The target is a bacterial DUF1801 domain-containing protein: MVKETDTYYLNISEPNRCTLLALRDVILDLDETIIEFLKHKIPCFEYGGKVFCYLWIDKETNKPCILMQEGKKLNHLDLEKTKHKQIEIFRINPNEDLPIKKIISVLNTGLEFLKKE

The starting binder is a nanobody of 125 residues: QVQLQESGGGLVQPGGSLRLSCAASGFPFILYAMSWVRQAPGEGREWVSYIRSGGFRKYYADSVKGRFTIARDNVKNTLYLLMDSLKSDDTAVYYCARHDQSTKSSQLLEGADVWGQGTQVTVSS

Structure prediction before any mutation:
């Protein structure tokens, strides 16, 4: 059976697909209770019934991004503000190695925030 | 059709090495997590190693850490198990198994939805 998220990733061209799948690996590995599904037509990850983050490709830049649902409340130095009052974004440069330490830091900060609620 | 086919087993002396391969066909390999599971004679199945679809996250049972390496080639749709420093206790049939990425690490045996037919590894002096 093909999941909706599978169809999403299959329709992404390389190198962005490889980057998104690596990010998916990292997100799902943070906690066994994290689930993935499509919301707003992009991959959404939930922890304990709460939206944690999304994976997204910014069509204007064609760059992979992590959208942190509670970004404004995290005050993380590596997150950028968006037009949305709550969501902040971590942009991936596909021409460089993944900044895995920063990615894990951002994700852990967001997850620890959700665990305290 | 969806298939997993293992190869590379054989007879080896203690301390020896083997490389197992698992050829995948009939499904989009890059989207699935994969594992190796083994079954010794008269024993239940034992999870050996697990690798997520991106190839970034790899996990090993304590009994094989430092000796076995899991790897995948998402271009050739092939899963590998590189076994070094083999012991008599490693004697078993080794199975390749496919997992949905949502499969929890505590459910690697019950959560596999496709299995290969197995390849025999025998470690004997």
């Amino acid at each position: 059976m093909v999941k909706e998220t599978d169809t999403y990733y299959l329709n992404i061209s390389e190198p962005n697909r490889c980057t998104l799948l690596a990010l998916r690996d990292v997100i799902l590995d943070l906690d066994e209770t994290i689930i993935e599904f499509l919301k707003h037509k992009i991959p959404c990850f939930e922890y304990g019934g709460k939206v944690f983050c999304y994976l997204w490709i910014d069509k204007e830049t064609n760059k992979p991004c992590i959208l942190m649902q509670e970004g404004k409340k995290l005050n993380h130095l590596d997150l950028e503000k968006t037009k949305h009052k709550q969501i902040e974004i971590f942009r991936i440069n596909p021409n460089e190695d993944l900044p895995i330490k920063k990615i894990i830091s951002v994700l852990n900060t967001g997850l620890e925030f959700l665990k305290k609620e | 059709q969806v298939q997993l086919q293992e190869s590379g087993g054989g007879l080896v002396q203690p301390g020896g090495s083997l490389r197992l391969s698992c050829a995948a066909s009939g499904f989009p390999f890059i989207l699935y997590a994969m594992s190796w599971v083994r079954q010794a004679p008269g024993e239940g199945r034992e999870w050996v190693s697990y690798i997520r679809s991106g190839g970034f996250r790899k996990y090993y049972a304590d009994s094989v850490k430092g000796r076995f390496t899991i790897a995948r080639d998402n271009v050739k749709n092939t899963l590998y198990l590189l076994m070094d420093s083999l012991k008599s206790d490693d004697t078993a049939v080794y199975y390749c198994a496919r997992h949905d990425q949502s499969t929890k690490s505590s459910q690697l045996l019950e959560g596999a939805d496709v299995w290969g037919q197995g390849t025999q590894v025998t470690v004997s002096s």

The site lies mostly near the target's N-terminus. It runs from a loop carrying Val2 and Lys3, across helical residues including Leu10, Arg17, Arg24, Asp25 and Asp29, to Glu32 in another loop, so it mixes hydrophobic patches with charges of both signs. Residues are numbered sequentially along each chain, not by an antibody convention.

Every structure and binding outcome here comes from computation, not from experiment. Each step alters the baseline, meaning the best design so far. At first that is the starting nanobody, which cannot be placed on the target with confidence.

The first step, Y32W/K104E/S106G, is predicted to weaken binding. It enlarges an aromatic ring in CDR1, and in CDR3 it reverses a charge and removes a small side chain. Neither version has a reliable pose, so contacts cannot explain the result, and the changes are dropped.

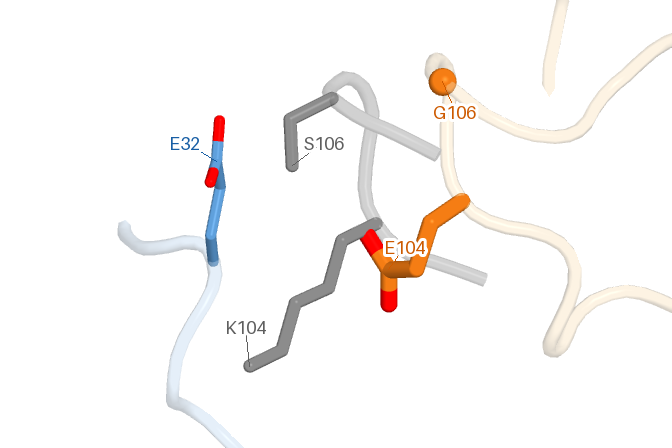
The K104E/S106G changes are shown with target Glu32, with old side chains in gray, new ones in orange and the target residue in blue. The close-ups each come from a single predicted structure, whose polar contacts are dashed; the text follows the consensus of the predictions, so the two can differ.

R57S, in CDR2, is expected to enhance affinity greatly. The nanobody now takes up a well-defined position, in which its Ser57 rests against target Asp25, makes a backbone hydrogen bond to it, and also hydrogen bonds to target Asp29. Arginine might seem the natural partner for two aspartates, but a small polar side chain probably lets the loop come close enough to use its backbone. This design becomes the baseline.

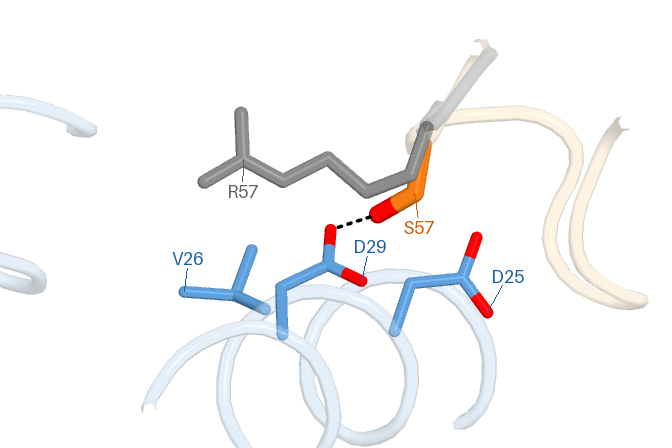
R57S is shown with target Asp25, Val26 and Asp29.

In CDR1, P28W is predicted to weaken binding. Proline lies against target Leu10, and tryptophan does the same without finding another partner. The contacts leave the loss unexplained, though proline's rigidity may help shape the loop. The binder keeps Pro28.

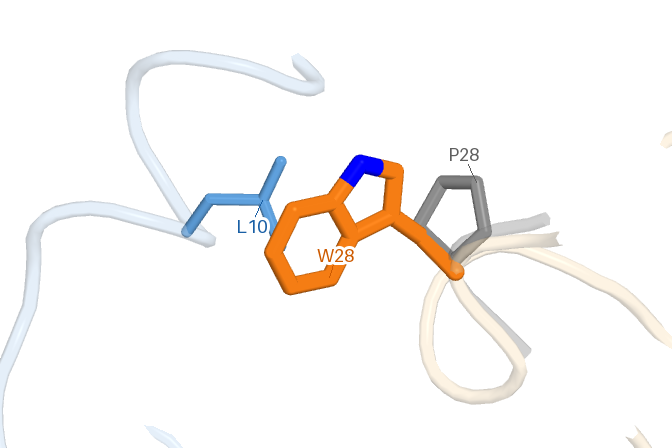
P28W is shown with target Leu10.

Next comes I30E/G54S/S57R, which is expected to reduce affinity. Binder Ile30 sits against target Leu10 and Arg17, whereas the glutamate only grazes Arg17 and Leu21. In CDR2, Ser54 adds contacts with target Leu21, Ala22 and Asp25, and Arg57 forms a salt bridge with target Asp29.

Binder Leu31 and Ser53 gain contacts too, but binder positions 55, 56 and 57 all lose their backbone hydrogen bonds to target Asp25. That loss plausibly outweighs the gains, although the step cannot assign blame to one change. The baseline stands.

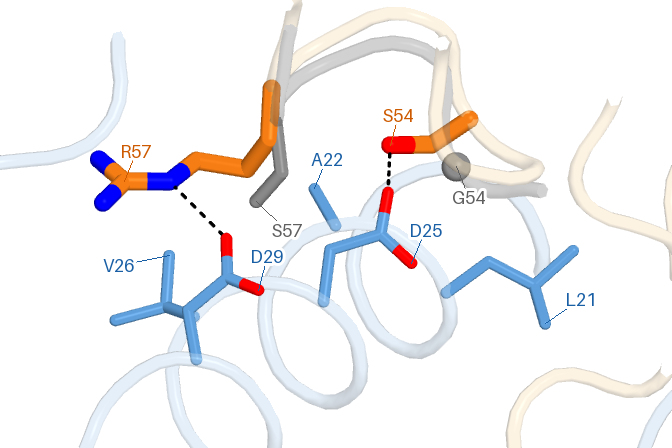
G54S/S57R is shown with target Leu21, Ala22, Asp25, Val26 and Asp29.

With S57K, binding is predicted to weaken sharply. Serine hydrogen bonds to both target aspartates, while the lysine variant has no dependable pose. A complementary charge apparently does not make up for a long side chain here, and serine stays.

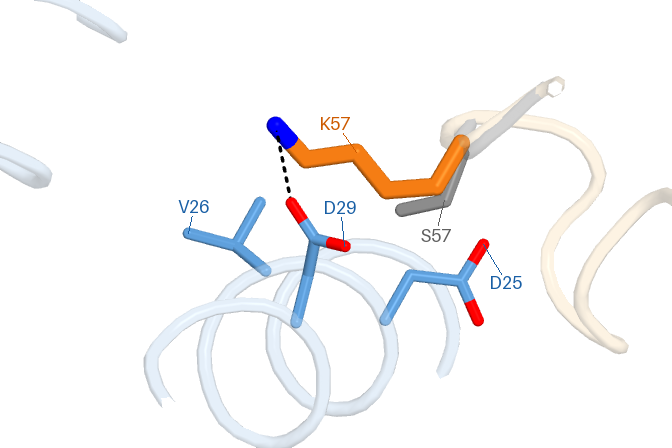
S57K is shown with target Asp25, Val26 and Asp29.

S57H is expected to reduce affinity by a wide margin. Histidine is shorter than lysine and can form hydrogen bonds, yet the nanobody's placement again becomes uncertain. There are no new contacts to inspect, but the ring may be too bulky for serine's place. The change is set aside.

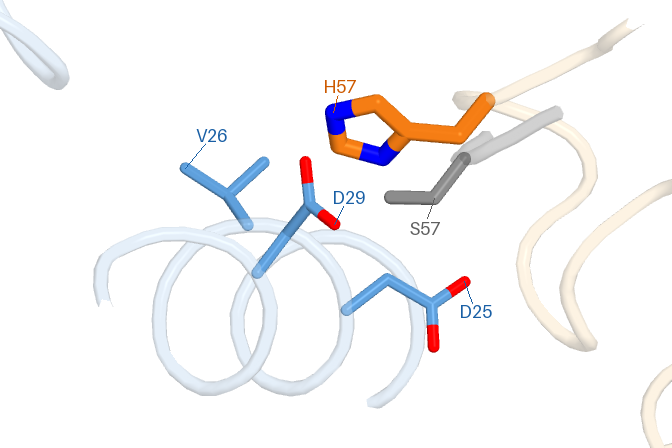
S57H is shown with target Asp25, Val26 and Asp29.

Back in CDR1, L31V is predicted to strengthen binding substantially. Valine keeps leucine's contacts with target Asp6 and Leu10 and adds a backbone hydrogen bond to target Arg24. Elsewhere, binder Pro28 reaches target Val2, and Asp100 and Ser102 of CDR3 engage target Lys3, though binder Arg52 stops leaning on target Asp29.

The shorter hydrophobic side chain seems to let the nanobody settle closer to the target's N-terminal loop. Val31 joins Ser57 in the baseline.

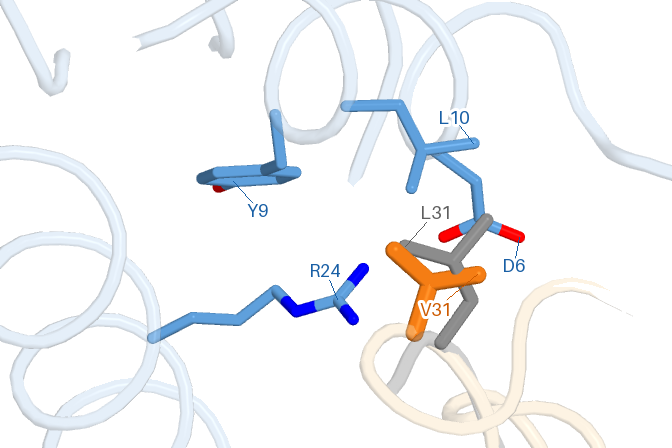
L31V is shown with target Asp6, Tyr9, Leu10 and Arg24.

Tried on this new baseline, S57H is expected to reduce affinity severely. This time there is a pose to examine. Histidine touches target Val26 and Asp29 and keeps a hydrogen bond to Asp29, which binder Arg52 also leans on again. All of serine's interactions with target Asp25 disappear, however, which suggests that holding Asp29 alone is not enough. Serine remains.

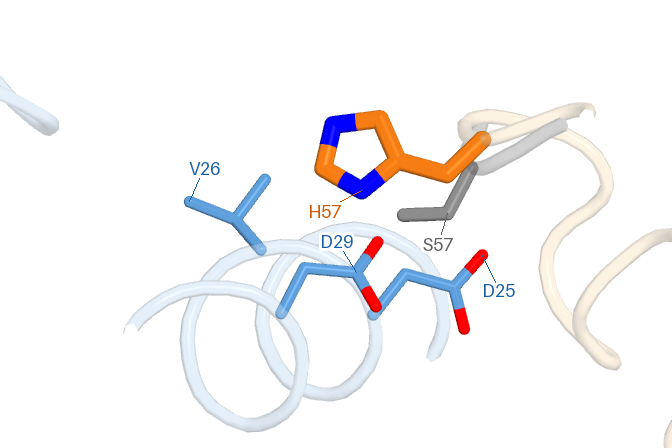
S57H on the Val31 baseline is shown with target Asp25, Val26 and Asp29.

S53F, elsewhere in CDR2, is predicted to weaken binding greatly. Serine's hydrogen bond to target Arg24 gives way to a ring lying across target Arg24, Asp25 and Leu28. Some contacts appear nearby, including a salt bridge from binder Arg52 to target Asp25.

Meanwhile, binder Val31 loses its backbone hydrogen bond to target Arg24, Gly54 loses its own to target Asp25, and Ser57 no longer bonds to that aspartate's backbone. The ring probably wedges the loops out of position, and the change is discarded.

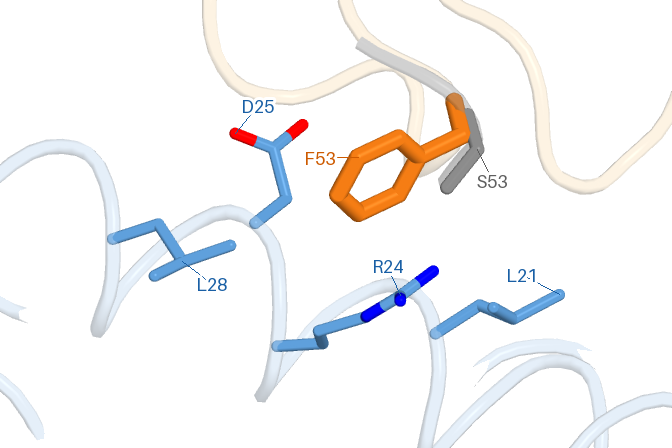
S53F is shown with target Leu21, Arg24, Asp25 and Leu28.

The combination F56I/Y59H/Q101E is expected to enhance affinity. In CDR2, Ile56 trades phenylalanine's contacts with target Val26 and Ile100 for one with Ala22, while holding on to Asp25. Binder His59 keeps tyrosine's hydrogen bond to target Asp29 but no longer presses against it. In CDR3, Glu101 lies along target Arg24 and Leu28, as glutamine does.

There are apparent costs: binder Glu101 and Asp100 sit near the like charges of target Asp25 and Asp6, respectively, and binder Ser57 loses its bond to the backbone of Asp25. The contacts do not clearly explain the gain, and no single change can take the credit. All three enter the baseline.

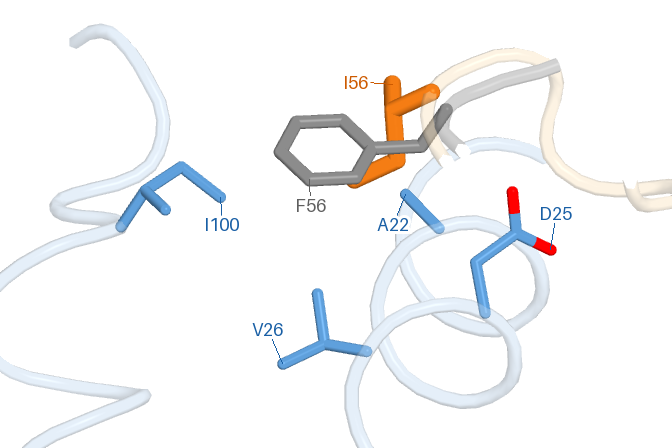
F56I is shown with target Ala22, Asp25, Val26 and Ile100.

H59R is predicted to leave binding about the same. A salt bridge replaces the hydrogen bond to target Asp29, so this CDR2 position seems to accept either kind of polar contact. With no clear advantage for arginine, the binder keeps His59.

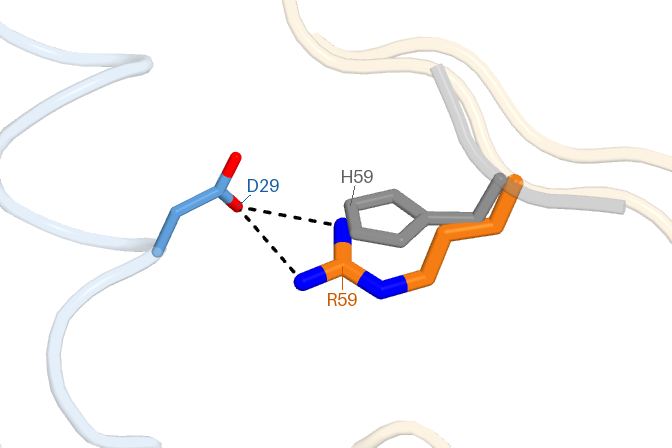
H59R is shown with target Asp29.

Together, V31L/S53R/S57R are expected to reduce affinity drastically. In the baseline these positions hydrogen bond to target Arg24, Asp25 and Asp29, but the variant cannot be placed reliably. It undoes two favorable changes and lengthens the side chain at binder position 53, so crowding is a reasonable guess, though each change's share is unknown. None is kept.

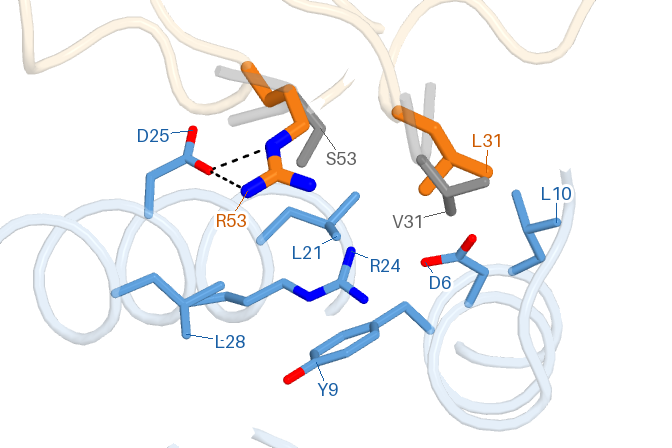
V31L/S53R is shown with target residues including Asp6, Leu10, Arg24, Asp25 and Leu28.

On its own, I30E leaves the expected affinity essentially unchanged. Glutamate preserves isoleucine's contacts with target Leu10 and Arg17 and adds a salt bridge to Arg17, but it also approaches target Glu14. Attraction and repulsion may cancel. This hints that I30E is not the main problem in I30E/G54S/S57R, although the baseline differs. Ile30 stays in the binder.

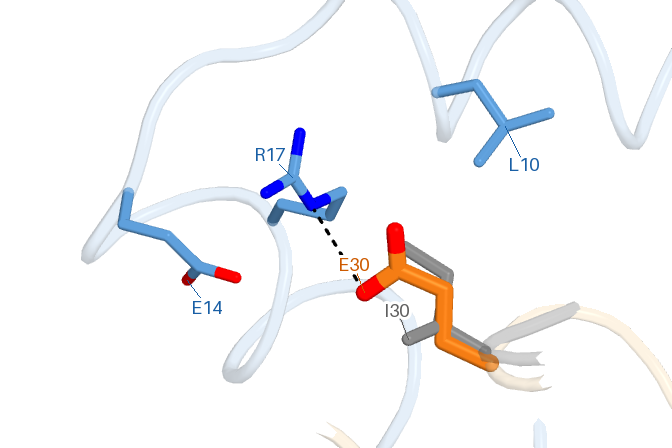
I30E is shown with target Leu10, Glu14 and Arg17.

In CDR3, D100N is predicted to make little difference to binding. Asparagine still touches target Lys3, giving up the salt bridge to it while removing the like-charge pairing with target Asp6. Binder Tyr32 also gains a hydrogen bond to the backbone of target Val2. The trade appears even, and the baseline keeps aspartate.

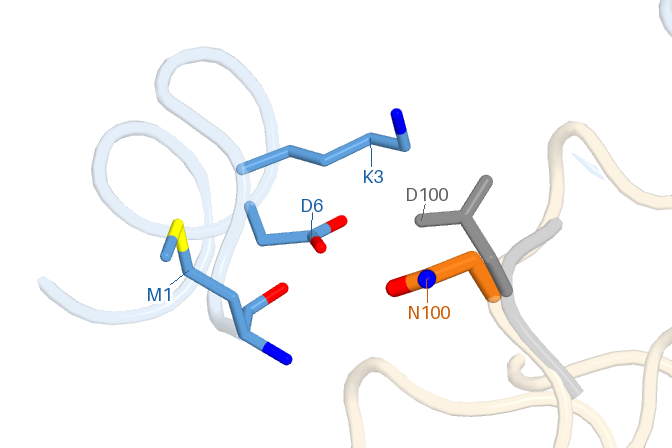
D100N is shown with target Met1, Lys3 and Asp6.

I56P, in CDR2, is predicted to weaken binding sharply. Isoleucine lies against target Ala22 and Asp25 and bonds to the aspartate through its backbone, whereas proline only brushes Asp25. Proline has no backbone NH to donate and restricts the loop's shape, either of which could explain the loss. Binder Ser105 also loses its backbone hydrogen bond to target Glu32. Isoleucine is retained.

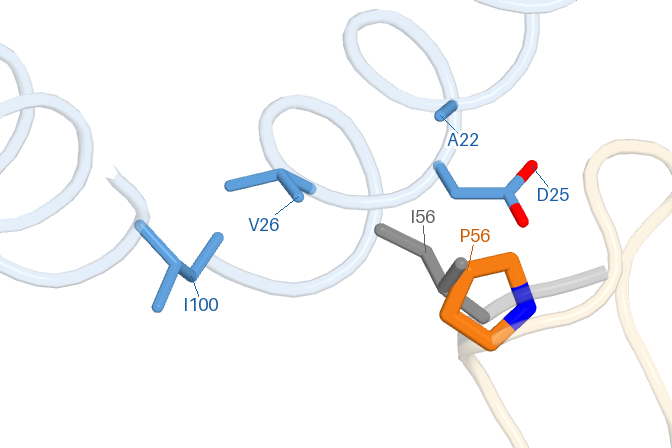
I56P is shown with target Ala22, Asp25, Val26 and Ile100.

The best design overall carries L31V/F56I/R57S/Y59H/Q101E. Its interface is modelled with confidence, and it is predicted to bind far more strongly than the starting nanobody.

Its sequence is: QVQLQESGGGLVQPGGSLRLSCAASGFPFIVYAMSWVRQAPGEGREWVSYIRSGGISKHYADSVKGRFTIARDNVKNTLYLLMDSLKSDDTAVYYCARHDESTKSSQLLEGADVWGQGTQVTVSS

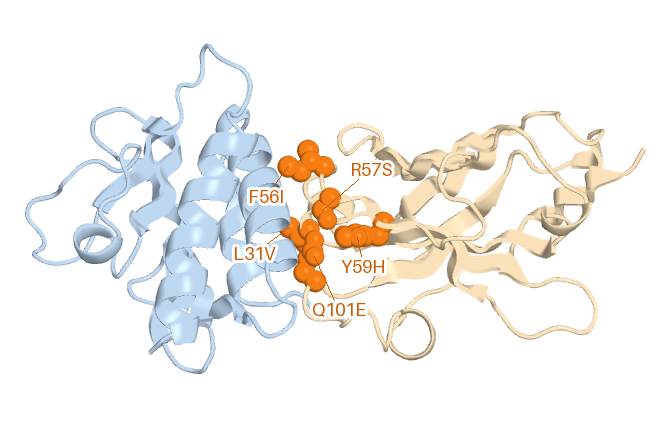
The whole final complex is shown with the target in pale blue, the binder in pale orange and the side chains that differ from the start as orange spheres.

Against this target, the predictions favor a CDR2 that fits closely around target Asp25, with backbone hydrogen bonds from binder Gly54, Gly55, Ile56 and Ser57. Small polar serines are preferred at binder positions 53 and 57, where they bond to target Arg24 and Asp29, respectively. Binder Arg52 adds a salt bridge to that same Asp29, and histidine or arginine serves about equally at binder position 59. Ile56, His59 and Glu101 in the binder are favored over their starting residues only as a group.

In CDR1, the predictions favor compact side chains around target Leu10, with proline over tryptophan at binder position 28 and valine over leucine at 31, while position 30 accepts isoleucine or glutamate. CDR3 completes the interface: aspartate or asparagine at 100 meets target Lys3, Glu101 lies along target Arg24 and Leu28, and Ser105 bonds to target Glu32.

The changes to avoid in the binder are arginine, lysine or histidine at 57, a bulky ring at 53 and proline at 56. In these models, added charge or bulk does not pay when it costs the backbone hydrogen bonds to target Asp25.